The target was a nuclear transport factor 2 family protein from Hyphomicrobiales.

Target sequence: MTQPSSLAEAVRRYYRAYETKDREEIEALLTPDFRFSSPLDDRIDRATYFAKCWPNSERTRSFDIKRLWERDGEVFVHYELTPISGDSFQNAELLIGDSNRIREVFVFFGRGRGTVGDNATTGGPAAAIA

Starting binder sequence: EEEEEEEEEEEDIEEMVKILEEAAEEYNKYLAEELRQARRSPGGGDPDVFREIERRYKRRGERWARLVRRIIRKIRRR

The two are predicted to dock like this:
Amino acid sequence: MTQPSSLAEAVRRYYRAYETKDREEIEALLTPDFRFSSPLDDRIDRATYFAKCWPNSERTRSFDIKRLWERDGEVFVHYELTPISGDSFQNAELLIGDSNRIREVFVFFGRGRGTVGDNATTGGPAAAIA
Amino acid sequence: EEEEEEEEEEEDIEEMVKILEEAAEEYNKYLAEELRQARRSPGGGDPDVFREIERRYKRRGERWARLVRRIIRKIRRR
Repeated sequence: MTQPSSLAEAVRRYYRAYETKDREEIEALLTPDFRFSSPLDDRIDRATYFAKCWPNSERTRSFDIKRLWERDGEVFVHYELTPISGDSFQNAELLIGDSNRIREVFVFFGRGRGTVGDNATTGGPAAAIA
Repeated sequence: EEEEEEEEEEEDIEEMVKILEEAAEEYNKYLAEELRQARRSPGGGDPDVFREIERRYKRRGERWARLVRRIIRKIRRR
């Protein structure tokens, strides 16, 4: 896989990897010390992320990036996720870079997702299967 | 053009901060509901089980809230 030329490119390819179910691509975009956090997960490591979060790519149809901002080696993105089945919902994410790869992701649940309850957290990178 | 671009950047920052502040409120609702569900569990009558569940949820919620506030400060450049 070609190294991204910017963090913004790495981030756009990260979401595209979910759309295409391309695990090899996303593995190349993350650093070895990658950590992932959301309201459901607290700084899980790379191996745990791929075991618990990456399988949600099978439930992901598309991302519609509404806004993407890069500042000081970090990217803030606001997107709408359309799952293969169920309602679309919005999240925001902060992605911290290291040498044009993603070192850490923080997910913030947004509009349309709902709160704790039935099926409110399915699909996409933030949905833990457990 | 330059002044218009700067105003658009400020609007984007304000939108991002609003999104993060709403997410903090959503997380607090999530935590409160998890605590209510834990109280209603079969072990909810046992004081020690209930206290441990409450302690765990409270620590998780406090950590998450601190992360969100830290990120908001970074975005606002303060």

All structures and effects on binding described here were computed rather than measured, and are at best reasonable guesses from a prediction model.

## Step 1: Tyr30→Arg

The binder edit Tyr30→Arg was predicted to be harmless but no help, and was not kept. In helix 1, the tyrosine had rested against target Leu40 and Val116, whereas arginine only grazed target Pro39, Leu40 and Phe109. The tyrosine's packing therefore seemed dispensable, although a new salt bridge between binder Arg77 and target Asp72 may have compensated.

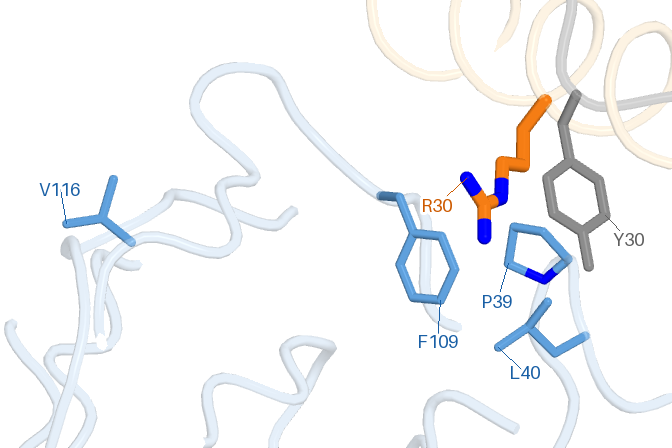
Tyr30→Arg, with the old side chain in gray, the new one in orange, and target Pro39, Leu40, Phe109 and Val116 in blue. Each close-up shows one of several predicted models, with close polar atoms joined by dashes; the text counts only contacts that most of the models share.

## Step 2: Glu9→Asp

With Glu9→Asp, the design scored level with the starting binder, which remained the best design so far. Neither acid at this helix 1 position made lasting contact with the target, so shortening the side chain had little to disturb.

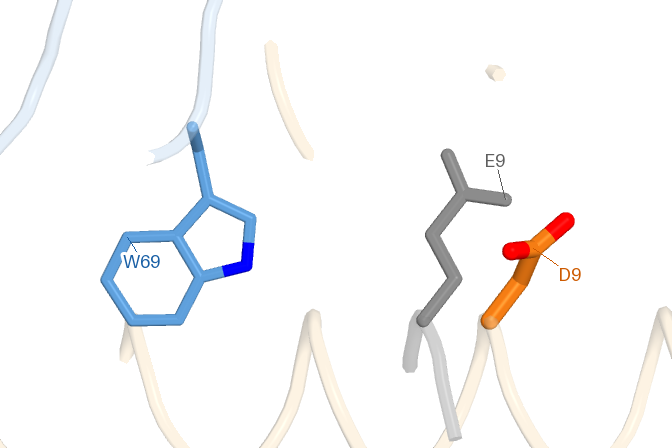
Glu9→Asp, shown with target Trp69.

## Step 3: Tyr30→Ile

Predicted binding was stronger after Tyr30→Ile, and the edit was carried forward. Isoleucine lay against target Pro39 and Phe109 instead of Leu40 and Val116. A compact, branched hydrocarbon probably fitted this nonpolar patch better than a large ring or a charged chain. Elsewhere, binder Leu67 gained contact with target Phe108, and binder Ile75 with target Arg71.

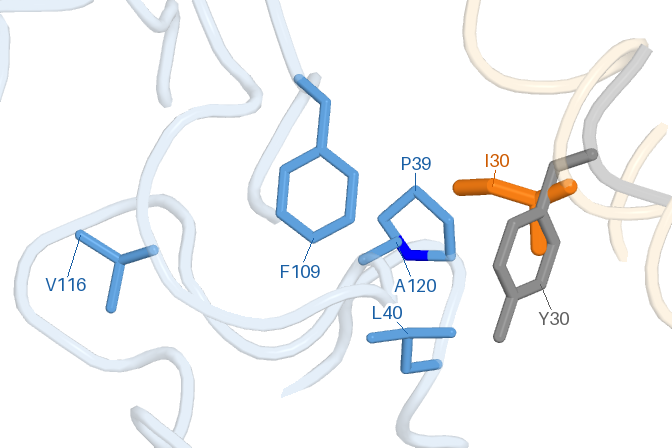
Tyr30→Ile, shown with target Pro39, Leu40, Phe109, Val116 and Ala120.

## Step 4: Arg63→Lys and Leu67→Val

The helix 2 pair Arg63→Lys and Leu67→Val was computed to be unfavorable and was dropped. Binder Arg63 had formed a salt bridge with target Asp42, and binder Leu67 had touched target Phe106 and Phe108. The edited binder could not be placed reliably on the target, so there were no new contacts to explain the result. Valine may have been too short to reach the rings, but neither edit was tested alone.

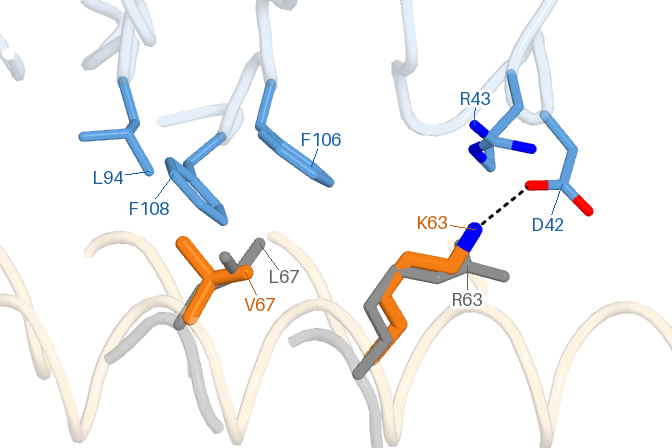
Arg63→Lys and Leu67→Val, shown with target Asp42, Arg43, Leu94, Phe106 and Phe108.

## Step 5: Glu15→His and Arg70→His

Together, Glu15→His and Arg70→His left predicted binding about the same and were not retained. In helix 1, Glu15 had only brushed target His78, while histidine hydrogen-bonded to it and leaned on target Arg67. In helix 2, position 70 exchanged a salt bridge to target Glu74 for a hydrogen bond. The gains and losses may have offset each other.

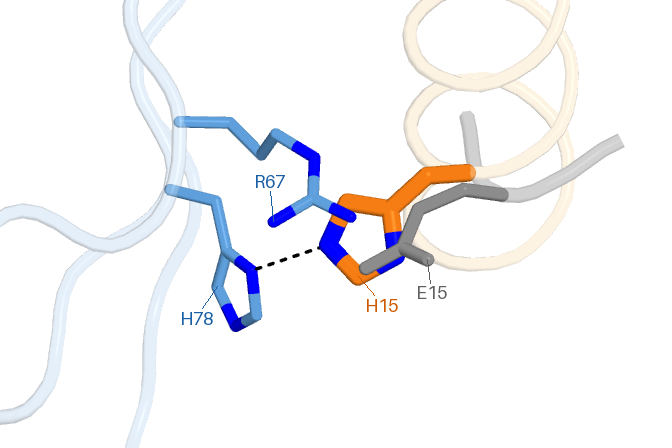
Glu15→His, shown with target Arg67 and His78.

## Step 6: Leu20→Ile and Arg70→Gln

The variant carrying Leu20→Ile and Arg70→Gln scored below the best design so far and was set aside. In helix 1, isoleucine kept leucine's contacts with target Phe76 and Phe108, though it branches closer to the backbone and may have fitted differently. Glutamine gave up the salt bridge to target Glu74, and binder Glu26 lost its contact with target Phe109. The cost could not be assigned to either edit.

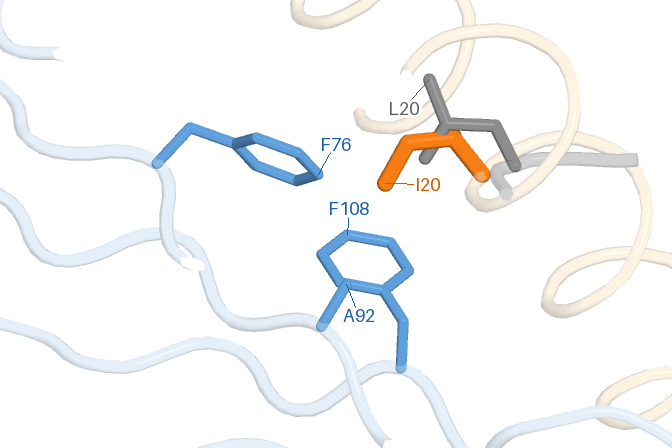
Leu20→Ile, shown with target Phe76, Ala92 and Phe108.

## Step 7: Glu22→Asp and Trp64→Arg

Combining Glu22→Asp with Trp64→Arg made predicted binding much stronger, and both edits were carried forward. In helix 2, tryptophan had rested on target Phe108. Arginine kept that contact, reached target Pro39 and hydrogen-bonded to the backbone of target Val107. Its hydrocarbon stem and polar tip plausibly suited a site with an aromatic ring beside an accessible backbone.

In helix 1, aspartate still touched target Arg111 but lacked glutamate's salt bridge. Binder Glu9 and Asp12 gained contacts with target Arg67, as did binder Ile13 with target Trp69, while a few other contacts were lost. The improvement belonged to the pair, since neither edit was isolated.

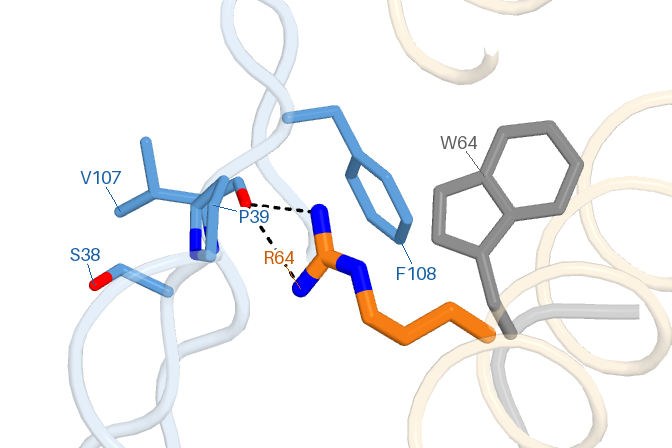
Trp64→Arg, shown with target Ser38, Pro39, Val107 and Phe108.

## Step 8: Glu9→Ser and Ala23→Leu

Glu9→Ser with Ala23→Leu was predicted to be very harmful, and the pair was discarded. Binder Glu9 had formed a salt bridge with target Arg67, and Ala23, further along helix 1, had sat against target Phe108. No dependable arrangement of the complex emerged afterward. Leucine may have crowded a space suited to a methyl group, though removing the acid could also have contributed.

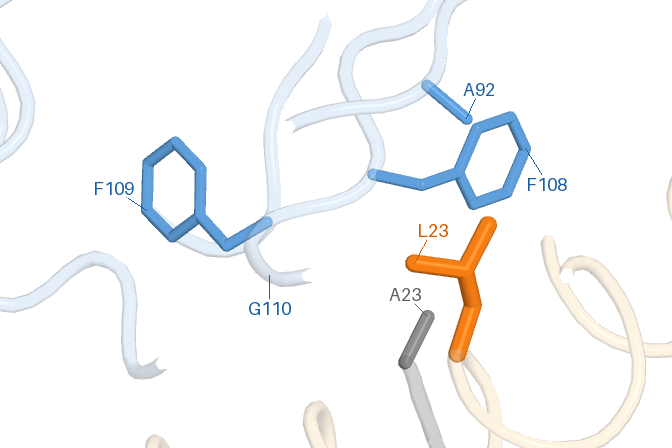
Ala23→Leu, shown with target Ala92, Phe108, Phe109 and Gly110.

## Step 9: Tyr27→His

On its own, Tyr27→His scored far below the best design so far and was rejected. This helix 1 tyrosine had packed against target Pro39, which histidine scarcely reached. Aromatic rings stack well on proline, and the smaller, more polar ring was probably a poor substitute. The contacts of binder Met16 and Ile19 also changed, suggesting an effect that spread along the helix.

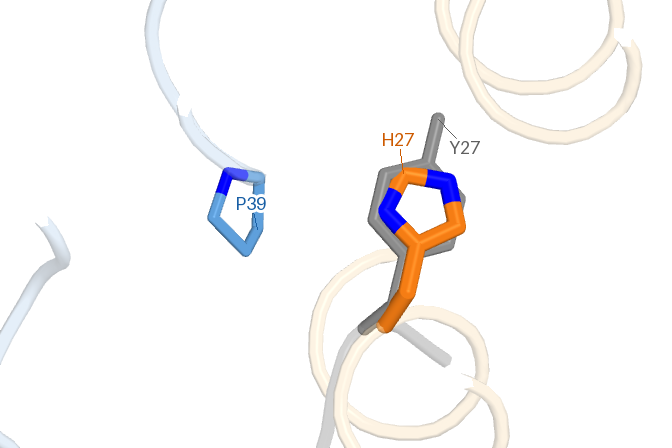
Tyr27→His, shown with target Pro39.

## Step 10: Glu9→Asp and Ile19→Leu

The combination of Glu9→Asp and Ile19→Leu was computed to be neutral and was not adopted. Aspartate preserved the salt bridge to target Arg67. Leucine, in helix 1, kept isoleucine's contacts with target His78, Asn91 and Ala92 and added Gln90 and Gly110. This site apparently accepted either hydrophobic shape, with no benefit from the wider reach.

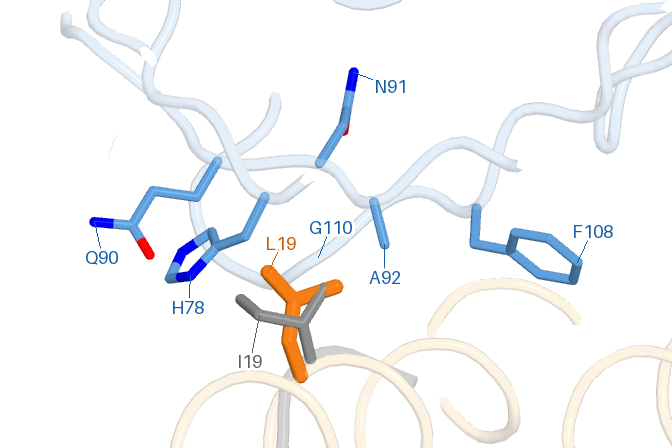
Ile19→Leu, shown with target His78, Gln90, Asn91, Ala92, Phe108 and Gly110.

## Step 11: Ile75→Arg and Arg77→Asp

Predicted binding was much weaker with Ile75→Arg and Arg77→Asp, so neither was kept. Near the end of helix 2, Ile75 had touched both Trp69 and Phe76 of the target, while arginine touched only Trp69. In the binder's terminal loop, Asp77 made a backbone hydrogen bond with target Arg71, which Arg77 had only skimmed. Poorer coverage of the aromatic pair may have mattered, as may the contacts lost by binder Glu9, Asp12 and Ile13.

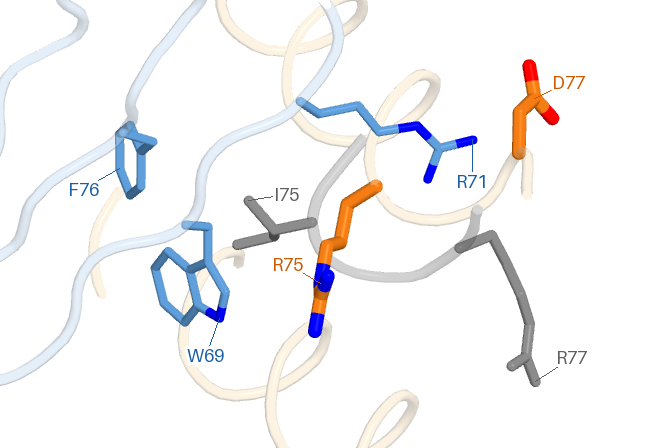
Ile75→Arg and Arg77→Asp, shown with target Trp69, Arg71 and Phe76.

## Step 12: Ile71→Lys

The single edit Ile71→Lys was computed to be highly unfavorable and was dropped. This helix 2 isoleucine had lain against target Phe76 and Phe108. Lysine instead formed a salt bridge with target Glu74 and touched target Leu94, and the binder shifted on the target. The new charge pair apparently could not replace hydrophobic packing on the two rings.

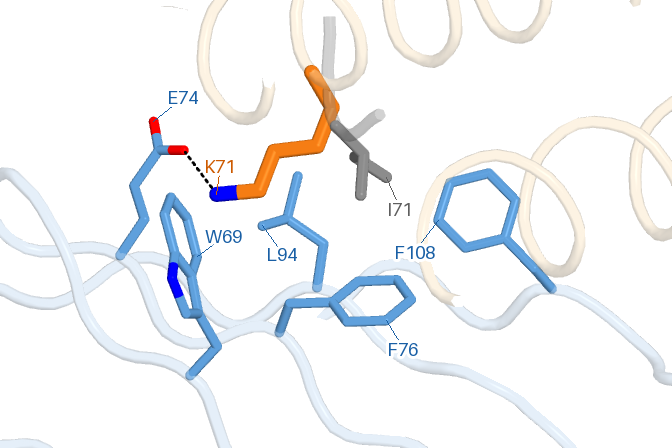
Ile71→Lys, shown with target Trp69, Glu74, Phe76, Leu94 and Phe108.

## Step 13: Glu26→Leu and Arg77→Tyr

A design with Glu26→Leu and Arg77→Tyr scored far below the best design so far and went no further. In helix 1, leucine kept the contact with target Phe109 and added Val116, but lost the salt bridge to target Arg111. Tyrosine, like arginine before it, hardly met target Arg71. Binder Glu9, Ile13 and Met16 lost contacts, but the changes at the edited sites did not readily explain so large a drop.

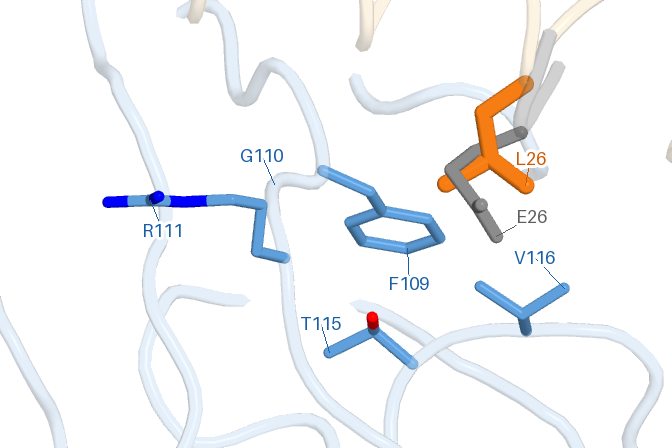
Glu26→Leu, shown with target Phe109, Gly110, Arg111, Thr115 and Val116.

## Step 14: Leu67→Ile and Arg70→Leu

Leu67→Ile and Arg70→Leu were together predicted to be harmless, without a gain, and were not kept. Isoleucine stayed on target Phe106 and Phe108 while losing Leu94. Leucine at position 70 lost the salt bridge to target Glu74 and found no other stable partner. That bridge thus appeared dispensable, which cast some suspicion on Leu20→Ile in step 6.

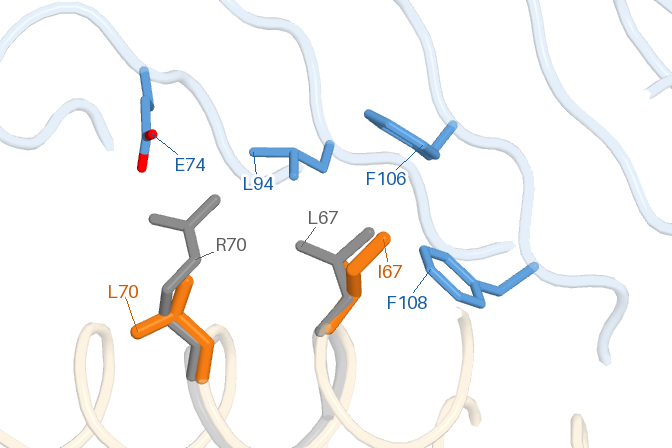
Leu67→Ile and Arg70→Leu, shown with target Glu74, Leu94, Phe106 and Phe108.

## Step 15: Glu25→Met and Ile75→Met

After Glu25→Met and Ile75→Met, predicted binding was far weaker, and both were discarded. In helix 1, Met25 lost glutamate's salt bridge to target Arg111 and made no lasting contact. Met75 kept target Trp69 and engaged target Arg71, but left target Phe76. As in step 11, binder Glu9, Asp12 and Ile13 also lost contacts. The repeated pattern suggested a role for Ile75, although a second edit was present each time.

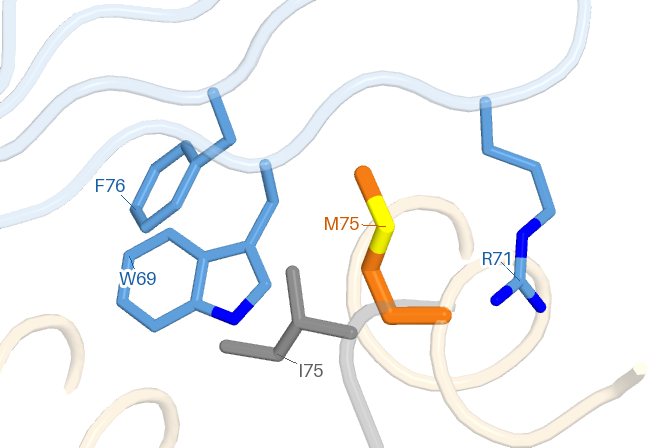
Ile75→Met, shown with target Trp69, Arg71 and Phe76.

## Step 16: Glu9→Asp and Leu67→Lys

Pairing Glu9→Asp with Leu67→Lys was predicted to be very harmful, and the best design so far stood. Binder Leu67 had covered target Leu94, Phe106 and Phe108, of which lysine retained only Phe106. This time Asp9 made no stable contact with target Arg67. Because Glu9→Asp had been tolerated earlier, placing a charge on the hydrophobic patch was the likelier cause, though it was not tested alone.

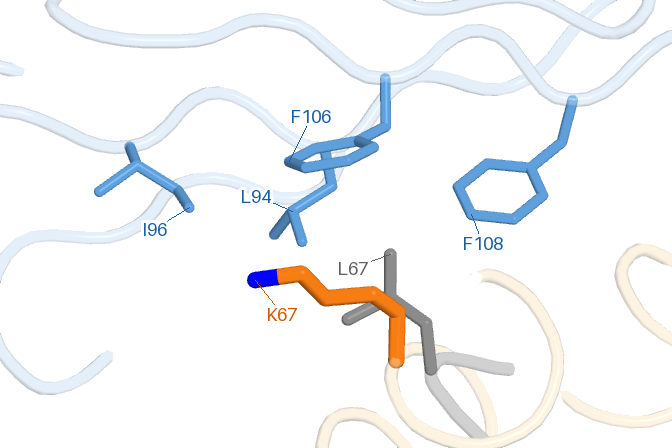
Leu67→Lys, shown with target Leu94, Ile96, Phe106 and Phe108.

## Step 17: Glu26→Ile

Glu26→Ile scored about level with the best design so far and was not retained. Isoleucine lost the salt bridge to target Arg111 but lay along target Phe109, Gly110 and Arg111. Position 26 therefore did not seem to need a charge, and the loss of that bridge alone was unlikely to explain step 13.

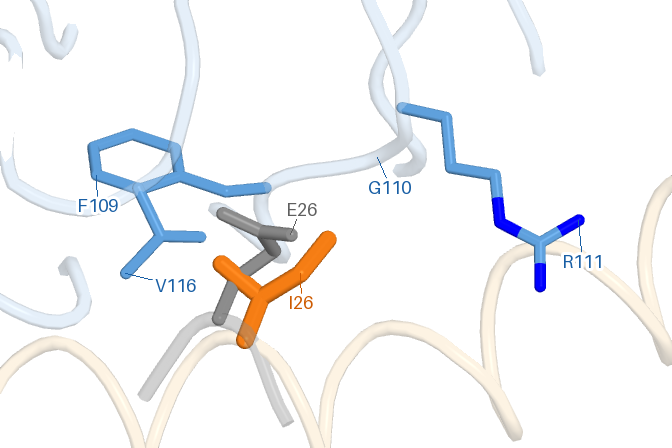
Glu26→Ile, shown with target Phe109, Gly110, Arg111 and Val116.

## Step 18: Leu31→Val and Arg63→Glu

The pair Leu31→Val and Arg63→Glu was computed to be favorable and was carried forward. Position 31, in helix 1, had no lasting target contact before or after. The charge reversal at position 63 moved its salt bridge from target Asp42 to target Arg43, although it left the glutamate near the like charge of Asp42. Binder Glu26, Lys29 and Glu34 gained contacts with target Gly110, Thr115 and Leu40, respectively. The new pairing, a subtle resettling of helix 1, or both could have been responsible.

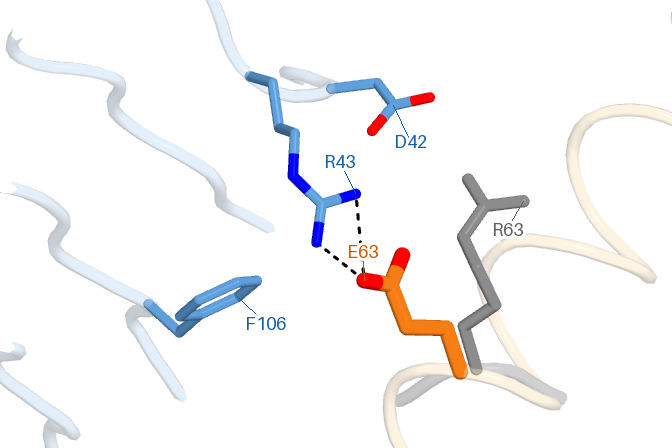
Arg63→Glu, shown with target Asp42, Arg43 and Phe106.

## Step 19: Ile13→Phe and Glu33→Ser

Predicted binding was essentially unchanged by Ile13→Phe and Glu33→Ser, both in helix 1, and neither was kept. Phenylalanine only grazed target Trp69, where isoleucine had packed, so the larger side chain added no coverage. Serine lightly touched target Gly117 and Asp118, whereas glutamate had lacked a stable partner. Both positions seemed peripheral.

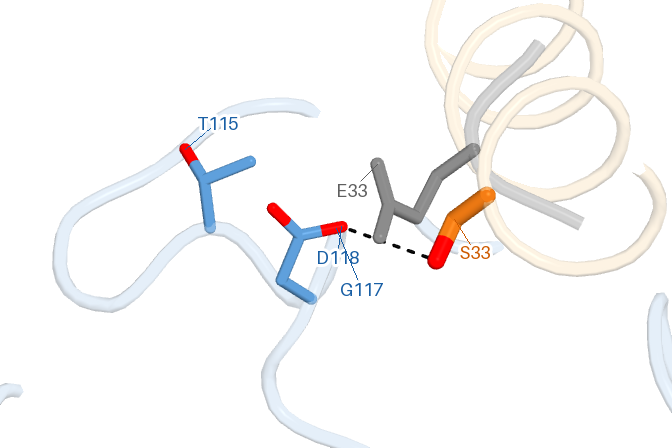
Glu33→Ser, shown with target Thr115, Gly117 and Asp118.

## The final design

The best design overall came from step 18 and carried Glu22→Asp, Tyr30→Ile, Leu31→Val, Arg63→Glu and Trp64→Arg. It scored far above the starting binder, and its interface was predicted with confidence.

Final binder sequence: EEEEEEEEEEEDIEEMVKILEDAAEEYNKIVAEELRQARRSPGGGDPDVFREIERRYKRRGEERARLVRRIIRKIRRR

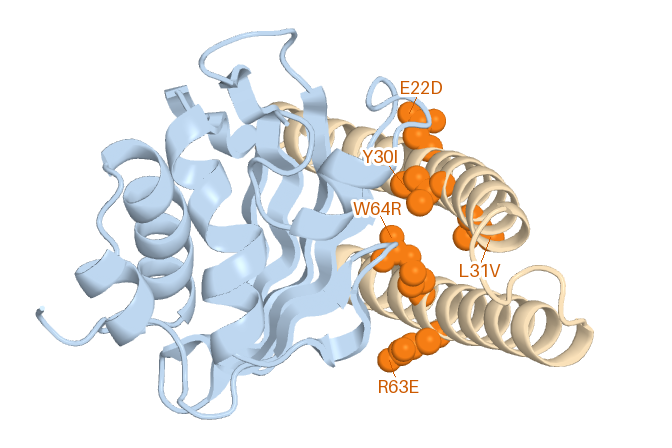
The final complex, with the target in pale blue, the binder in pale orange, and side chains that differ from the start as orange spheres.

## What the predictions favored

The predictions favored hydrophobic coverage of the target's strands around Trp69, Phe76, Ala92, Leu94, Phe106 and Phe108. Binder Met16, Ile19, Leu20, Leu67, Val68, Ile71 and Ile75 supplied it, along with the small Ala23. Beside target Pro39, they preferred tyrosine to histidine at binder position 27, and a compact isoleucine at position 30.

Among polar binder residues, they favored Arg64, which reached the backbone of target Val107, and Glu63, which paired with target Arg43, though each arrived with a companion edit. The salt bridges from binder positions 26 and 70 appeared replaceable.

The clearest edits to avoid were Ile71→Lys and Tyr27→His. On the less certain evidence of paired edits, the predictions also disfavored lysine or valine at binder position 67, isoleucine at 20, leucine at 23, and arginine or methionine at 75. Overall, they favored preserving the packing on the target's aromatic rings over trading it for new polar contacts.